User: How does this starting antibody Fv sit on its target, a DUF4156 domain-containing protein from Agarivorans?

Starting design: VH: QVQLQESGPGLVKPSETLSLTCTVSGFSVSDYLLHWVRQAPGKGLEWLGVINPLGETYYNTPFTSRLTISVDTSKNQFSLKLSSVTAADTAVYYCARNTPGNTVHWGQGTLVTVSS VL: EIVLTQSPDFQSVTPKEKVTITCRASQSVSDGLHWYQQKPDQSPKLLIKHASYLLSGIPSRFSGSGSGTDFTLTINSLEAEDAATYYCQQFLTEPYTFGQGTKLEIK

Target: MKKTLLVASAIALLGACSSSAPEQNQGVMITEKSTDVVDCNILGVFNVDPQSLDSDSGKQELSQRVISLKGNAVQLIPLTTAEPELVSAHVYQCPEAS

Predicted complex (target, then binder):
């Protein structure tokens, strides 16, 4: 019984290993970390309502805007002092991963 | 080689429109985030505004009613127009572009004097 | 608008000494802060992105630190060519504001 649970956990870990691709939406990398974009070229900055990021249509709209700016990545940075609270979206073109 | 060069009249009369052009080479104006920045004599840097690859513009708050930034893709240029100028608008004006993985690429700057 | 206040406005320094310049933001900018160097009669030069990332070709005596509202540019062993005016800039959200500048001169 416990070994069967370990096999299920190993299957879950294989599922986690399948997430080796970066967080992606329509080919756009979405990150909160500046380390992911420090060597990229910034193409634009705009504010996003964080609640729009909780829906599939909001994430698709974000990704489509990134693509329209000729980008392939976006860094999301909370504006914790804004009223209402907003997220700054920094759009980048990053070199392709090898 | 990437180059940006500002051009336009060095002297503008008060109440008239200051108009500058940034001519670029080594890249297309439609592919980059492009800025105008100024520096009054002996003063610090002041960001004026930006235009993105979609042609969307964002201006610093004091300039929202007076500033227009535009792109001419056929000439590979982008421009600044600042209306209703006063002596306070006397400055060196820079155009600039972000550079992949390295630095912001600046023009040499051009002095514009607002005087009667 | 996010106001950036640098300290000091001016410093006269001896070569080989450590120099510290501070930048304080009126509200959090996370790590969305850049440092520029401007020498007399030259265009500004970006030294550090994202508070702490030194650009290629910039001497390792330069470093940056901080996040949120308090940021520091450090020159570990000042060289004569480091005499310049230094600006912080926030790049978190429009309008992108600059600090008022810190001028370093050599004694």
């Amino acid at each position: 019984m416990k070994k069967t649970l370990l096999v299920a956990s190993a299957i879950a870990l294989l599922g986690a290993c399948s997430s080796s691709a970066p967080e992606q939406n329509q080919g756009v990398m979405i990150t909160e970390k500046s380390t992911d974009v420090v060597d990229c070229n910034i193409l634009g900055v705009f504010n996003v309502d964080p609640q729009s990021l909780d829906s599939d249509s909001g994430k698709q709209e974000l990704s489509q805007r990134v693509i329209s700016l000729k980008g392939n990545a976006v860094q999301l940075i909370p504006l914790t002092t804004a009223e209402p609270e907003l997220v700054s979206a920094h759009v980048y073109q990053c070199p392709e991963a090898s | 080689q990437v180059q940006l060069q500002e051009s336009g009249p060095g002297l503008v009369k008060p109440s008239e429109t200051l108009s500058l052009t940034c001519t670029v080479s080594g890249f297309s104006v439609s592919d980059y985030l492009l800025h105008w920045v100024r520096q009054a004599p002996g003063k610090g840097l002041e960001w004026l505004g930006v235009i993105n690859p979609l042609g969307e513009t964002y201006y610093n708050t004091p300039f929202t009613s007076r500033l227009t930034i535009s792109v001419d893709t056929s000439k590979n240029q982008f421009s600044l127009k600042l209306s209703s100028v006063t002596a306070a608008d006397t400055a060196v004006y820079y155009c600039a572009r972000n550079t992949p993985g390295n630095t912001v690429h600046w023009g040499q700057g051009t002095l514009v004097t607002v005087s009667s | 608008e996010i106001v950036l206040t640098q300290s000091p406005d001016f410093q006269s320094v001896t070569p080989k000494e450590k120099v510290t310049i501070t930048c304080r933001a009126s509200q959090s900018v996370s790590d969305g802060l850049h440092w520029y160097q401007q020498k007399p009669d030259q265009s500004p030069k970006l030294l550090i992105k994202h508070a702490s990332y030194l650009l290629s070709g910039i001497p390792s005596r330069f470093s940056g630190s901080g996040s949120g509202t308090d940021f520091t540019l450090t020159i570990n062993s000042l060289e004569a060519e480091d005499a310049a005016t230094y600006y912080c800039q926030q790049f978190l959200t429009e309008p992108y504001t600059f600090g008022q500048g810190t001028k370093l001169e050599i004694k």

Reply: All structures and binding effects here are computed, and only experiments could confirm them. H: and L: mark the antibody's heavy and light chains, and unprefixed residues are the target's. Numbering is sequential along each chain.

The heavy chain covers the strand from Asn41 to Gly44 and the helix around Leu69, with salt bridges to Arg65 and Lys70. The light chain's third loop meets Ile42, Val45, Ile77 and Leu79, while its second rests against Val38.

User: What happens with arginine in place of H:Leu54 and asparagine in place of H:Gly101?

Reply: The leucine lies against Ser68 and Leu69, and the glycine grazes Asp39 and Cys40. Predicted affinity is about the same, so the start remains the current lead. Arginine hydrogen-bonds to Ser68, but repulsion from nearby Arg65 may offset that. Asparagine only brushes Asp39.

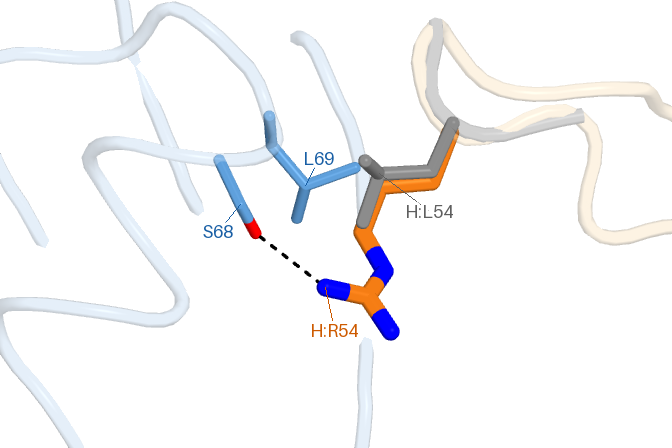
Arginine in place of H:Leu54 beside Ser68 and Leu69, with the old side chain gray, the new one orange and target residues blue. Only one of the repeated predictions is pictured each time, with dashes for its possible hydrogen bonds; the text follows the consensus of the predictions, so the two can differ.

User: And lysine in place of L:Gln27?

Reply: This glutamine in the first light loop touches Thr81 and hydrogen-bonds to it. Predicted affinity hardly moves. Lysine loses the bond and most of the contact, suggesting that neither contributes much.

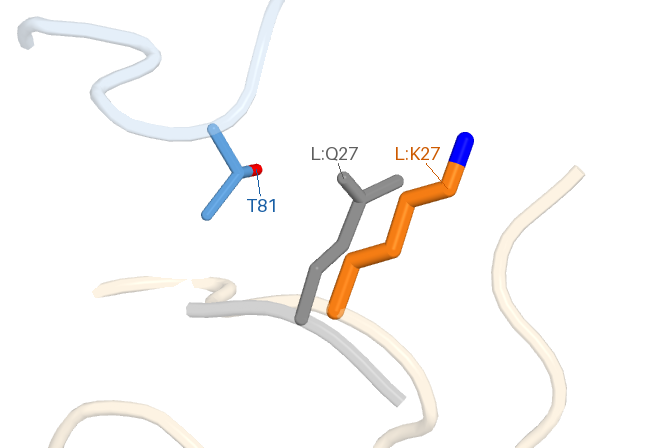
Lysine in place of L:Gln27, near Thr81.

User: What about phenylalanine in place of L:Tyr96?

Reply: The tyrosine, in the third light loop, sits against Val45. Predicted affinity is far higher, and this variant becomes the current lead. Phenylalanine keeps that contact, while L:His50 loses touch with Val38. The contacts alone don't explain the gain, but removing the hydroxyl may avoid the cost of burying a polar group beside a nonpolar valine.

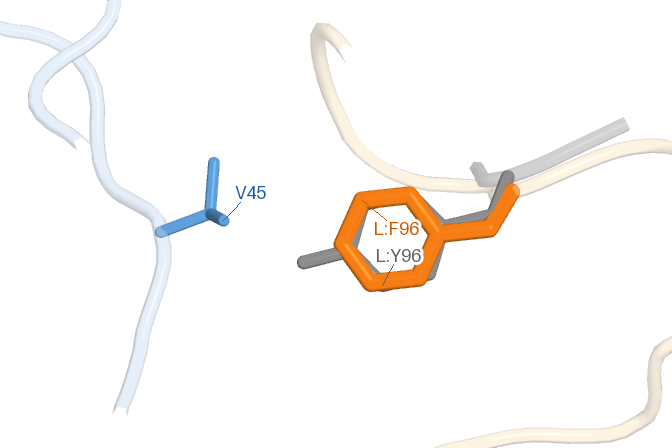
Phenylalanine in place of L:Tyr96, beside Val45.

User: How does alanine in place of H:Leu54 fare?

Reply: The leucine reaches from the second heavy loop to Ser68 and Leu69. Predicted affinity stays level with the current lead. Alanine scarcely reaches either residue, so the leucine's bulk appears dispensable.

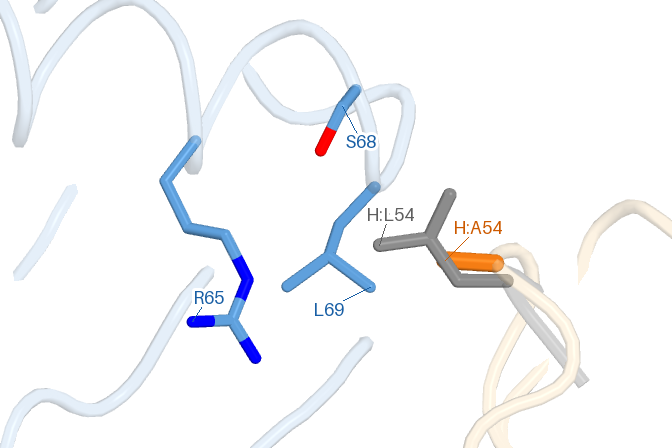
Alanine in place of H:Leu54, with Arg65, Ser68 and Leu69.

User: And glycine in place of H:Thr99?

Reply: This threonine in the third heavy loop hydrogen-bonds to Asn41 through its backbone. The variant has higher predicted affinity and takes over as the current lead. Glycine keeps the bond. Elsewhere, H:Asn102 gains a hydrogen bond to the Val38 backbone, L:Lys49 forms a salt bridge with Asp39, and L:His50 returns to Val38, though L:Tyr53 leaves Thr35. Glycine's small size and flexibility probably let the loop and its neighbors settle closer to the target.

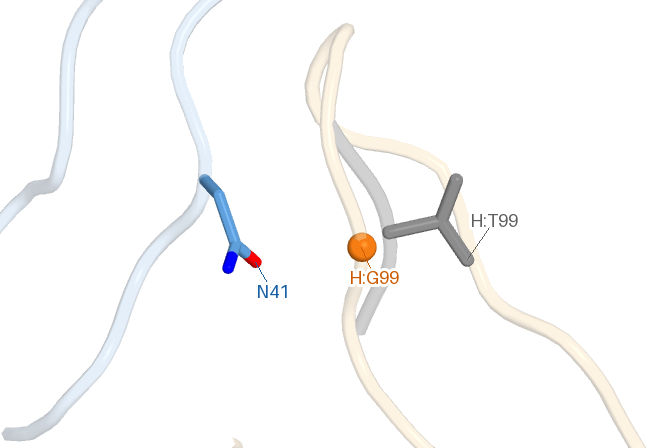
Glycine in place of H:Thr99, near Asn41.

User: What about arginine in place of both H:Tyr58 and L:Glu94?

Reply: The tyrosine skims Val45, Phe46 and Arg65, and the glutamate rests on Val45. Together the edits leave predicted affinity about where it is. H:Arg58 has no stable contact, while L:Arg94 stays against Val45 and hydrogen-bonds to its backbone. L:His50 loses Ser34. The effects may be small or may cancel.

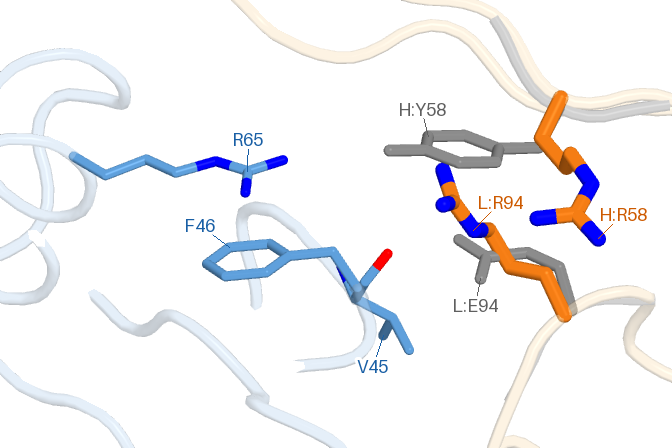
Arginine in place of L:Glu94 and H:Tyr58, with Val45, Phe46 and Arg65.

User: And arginine in place of H:Gly101?

Reply: In the current lead, this glycine shares a backbone-to-backbone hydrogen bond with Asp39. Predicted affinity is essentially unchanged. Arginine only brushes Asp39 and Cys40, and H:Pro100 loses Asn41. Despite the opposite charges, no salt bridge appears, which may be why nothing is gained.

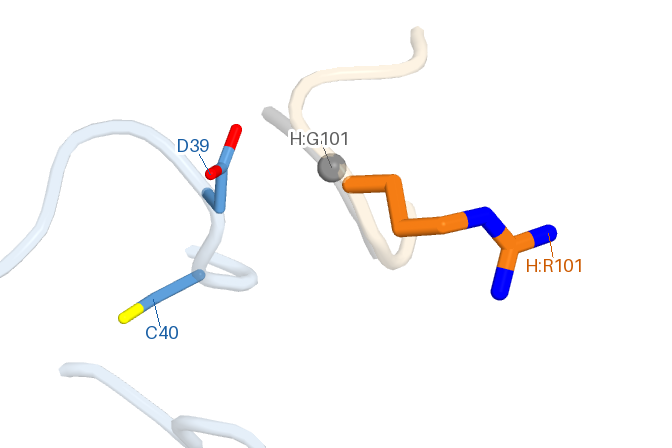
Arginine in place of H:Gly101, near Asp39 and Cys40.

User: What comes of alanine in place of L:Gly32 with isoleucine in place of L:Glu94?

Reply: The glycine, in the first light loop, has no lasting contact with the target, and the glutamate lies against Val45. Predicted affinity is higher, and both edits join the current lead. Alanine lightly touches His90, and isoleucine sits on Val45. H:Asn102 adds a hydrogen bond to the Val37 backbone and nestles against Val38, while H:Pro53 loses Leu43 and L:His50 loses Ser34. A nonpolar side chain plausibly suits Val45 better than a carboxylate does, but neither edit can be credited alone.

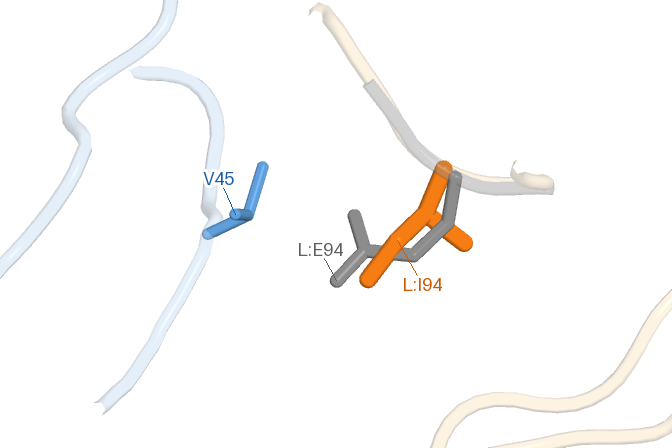
Isoleucine in place of L:Glu94, beside Val45.

User: How about phenylalanine in place of L:Tyr53?

Reply: The tyrosine, in the second light loop, leans on Val38. There is little change in predicted affinity. Phenylalanine makes the same contact, so this hydroxyl seems neither useful nor costly.

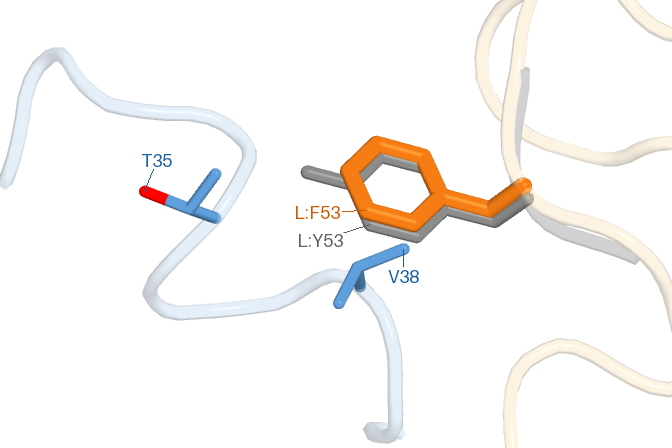
Phenylalanine in place of L:Tyr53, with Thr35 and Val38.

User: And valine in place of H:Leu54?

Reply: The leucine still touches Ser68 and Leu69 on the helix. Predicted affinity holds steady. Valine keeps only Leu69, and H:Asn102 eases away from Val38. As with arginine and alanine, side-chain size seems to matter little here.

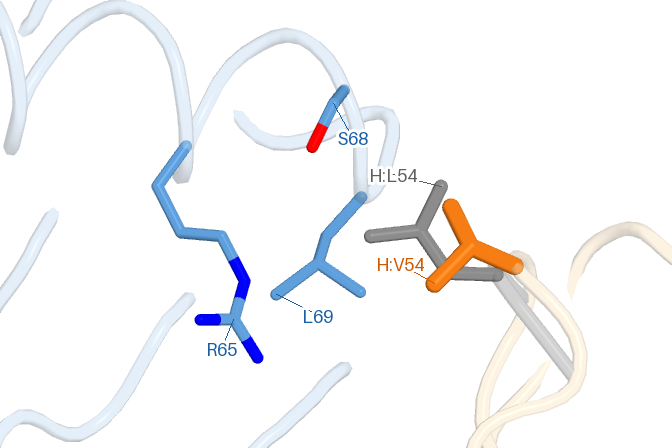
Valine in place of H:Leu54, with Arg65, Ser68 and Leu69.

User: What does asparagine in place of H:Pro100 do?

Reply: The proline sits against Asn41. In predicted affinity, the variant roughly matches the current lead. Asparagine makes only a glancing contact there, and H:Asn102 loses its bond to Val37. The loop apparently does not depend on proline's rigidity.

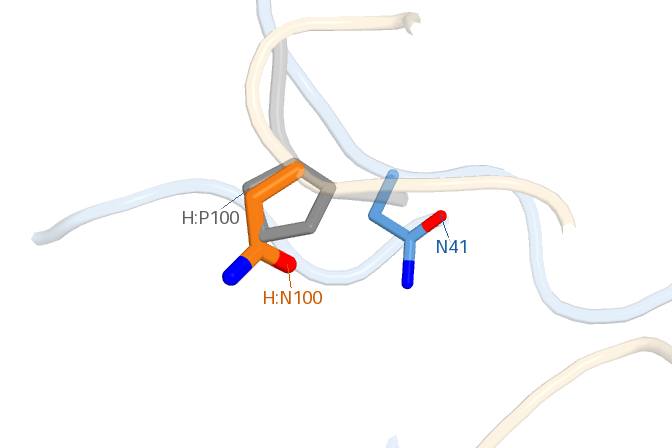
Asparagine in place of H:Pro100, near Asn41.

User: What about phenylalanine in place of L:Lys49 and methionine in place of L:Phe96?

Reply: The lysine, a framework residue, touches Val38, hydrogen-bonds to its backbone and forms a salt bridge with Asp39. L:Phe96 meets Val45. Predicted affinity comes out about equal. The new side chains keep the respective valine contacts, but lysine's polar bonds disappear, as do the H:Gly101 bond to Asp39 and the contacts of H:Tyr32 and H:Pro100 with Asn41. Nonpolar contact may make up for those losses.

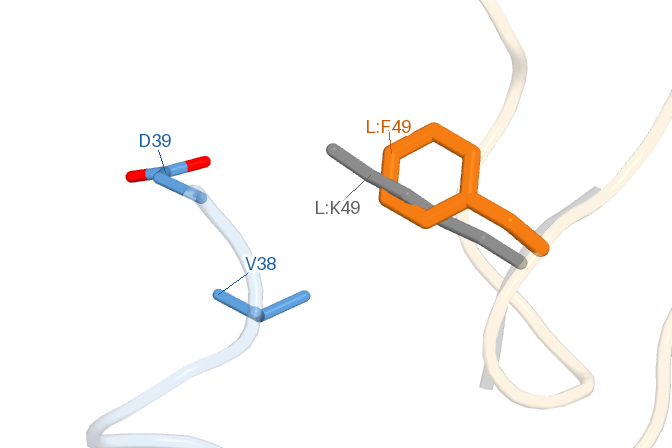
Phenylalanine in place of L:Lys49, with Val38 and Asp39.

User: And proline in place of H:Tyr32 with tyrosine in place of H:Pro100?

Reply: Both original residues lie against Asn41. Predicted affinity shows no real shift. H:Pro32 just grazes Leu43, while H:Tyr100 covers Asn41 and extends to Gln93 and Pro95. H:Gly101 gains a backbone bond with Cys40, and H:Asn102 loosens from Val38. One tyrosine may be compensating for the loss of the other.

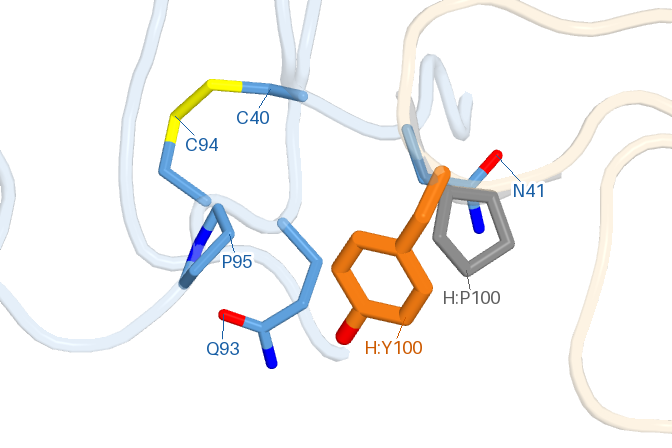
Tyrosine in place of H:Pro100, with Asn41, Gln93, Pro95 and their neighbors.

User: How does aspartate in place of H:Gly101 fare?

Reply: The glycine's backbone bonds to that of Asp39. Predicted affinity is much the same. Aspartate gives up that bond and puts a negative charge near Asp39, while its neighbors lose some contact with Asn41 and Val38. The contacts don't explain why this is tolerated.

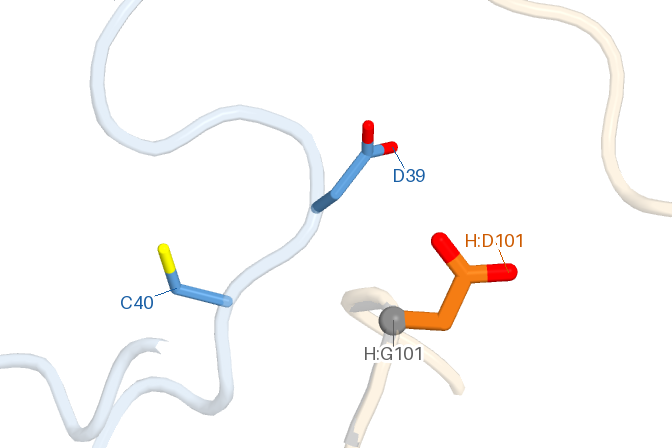
Aspartate in place of H:Gly101, near Asp39 and Cys40.

User: And lysine in place of H:Asp31?

Reply: This aspartate in the first heavy loop forms the salt bridge with Lys70. Reversing the charge leaves predicted affinity roughly unchanged. Lysine only skims Leu43, and the bridge goes, along with the H:Ser30 bond to Lys70 and some third-loop contact. Water may compete with these polar bonds enough that they add little.

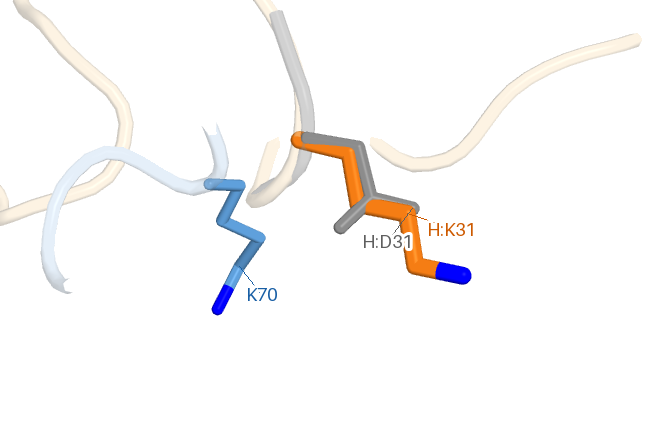
Lysine in place of H:Asp31, with Lys70.

User: What about methionine in place of L:Ile94?

Reply: The isoleucine rests on Val45. Predicted affinity is on a par with the current lead. Methionine keeps the contact, suggesting that branched and unbranched nonpolar side chains serve equally well.

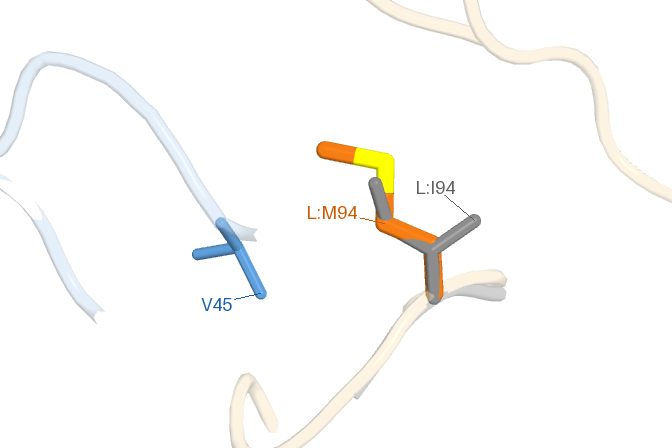
Methionine in place of L:Ile94, beside Val45.

User: And isoleucine in place of L:Gln27 with histidine in place of L:Leu92?

Reply: The glutamine touches and hydrogen-bonds to Thr81. The leucine contacts Ile77 and Leu79, and its backbone bonds to Ser88 and His90. Predicted affinity stays about level. Isoleucine touches Thr81 without the bond. Histidine retains leucine's contacts and adds a hydrogen bond to the Pro78 backbone, while L:Thr93 meets Leu79. These additions may merely repay the cost of taking histidine out of water.

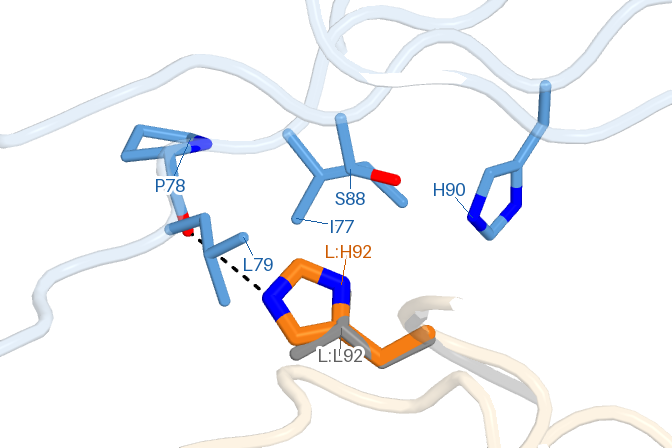
Histidine in place of L:Leu92, with Ile77, Pro78, Leu79, Ser88 and His90.

User: Which design is best overall?

Reply: It is the current lead, with far higher predicted affinity than the start. It carries phenylalanine in place of L:Tyr96, glycine in place of H:Thr99, alanine in place of L:Gly32 and isoleucine in place of L:Glu94, and its interface is modelled with confidence.

Final design: VH: QVQLQESGPGLVKPSETLSLTCTVSGFSVSDYLLHWVRQAPGKGLEWLGVINPLGETYYNTPFTSRLTISVDTSKNQFSLKLSSVTAADTAVYYCARNGPGNTVHWGQGTLVTVSS VL: EIVLTQSPDFQSVTPKEKVTITCRASQSVSDALHWYQQKPDQSPKLLIKHASYLLSGIPSRFSGSGSGTDFTLTINSLEAEDAATYYCQQFLTIPFTFGQGTKLEIK

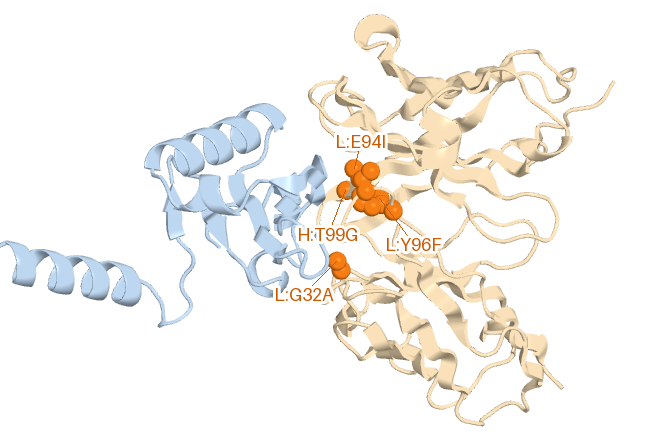
The whole final complex, with the target pale blue, the binder pale orange and side chains that differ from the start as orange spheres.

User: What does this target want from a binder?

Reply: The predictions favor nonpolar side chains around Val45. The clearest case is L:Phe96. Isoleucine or methionine also suits L:94, though the evidence there always includes L:Ala32. They also favor glycine at H:99, with the third heavy loop hydrogen-bonding along the stretch from Val37 to Asn41. H:Leu33 and L:Phe91 cover Ile42, and the third light loop's backbone bonds to Ser88 and His90, but no variant tests the loss of those contacts.

The predictions argue against tyrosine at L:96, threonine at H:99 and, less certainly, glutamate at L:94. They offer no reward for resizing H:54, adding charge at H:101 or L:27, or reversing it at H:31, and an extra hydrogen bond does not by itself mean higher predicted affinity.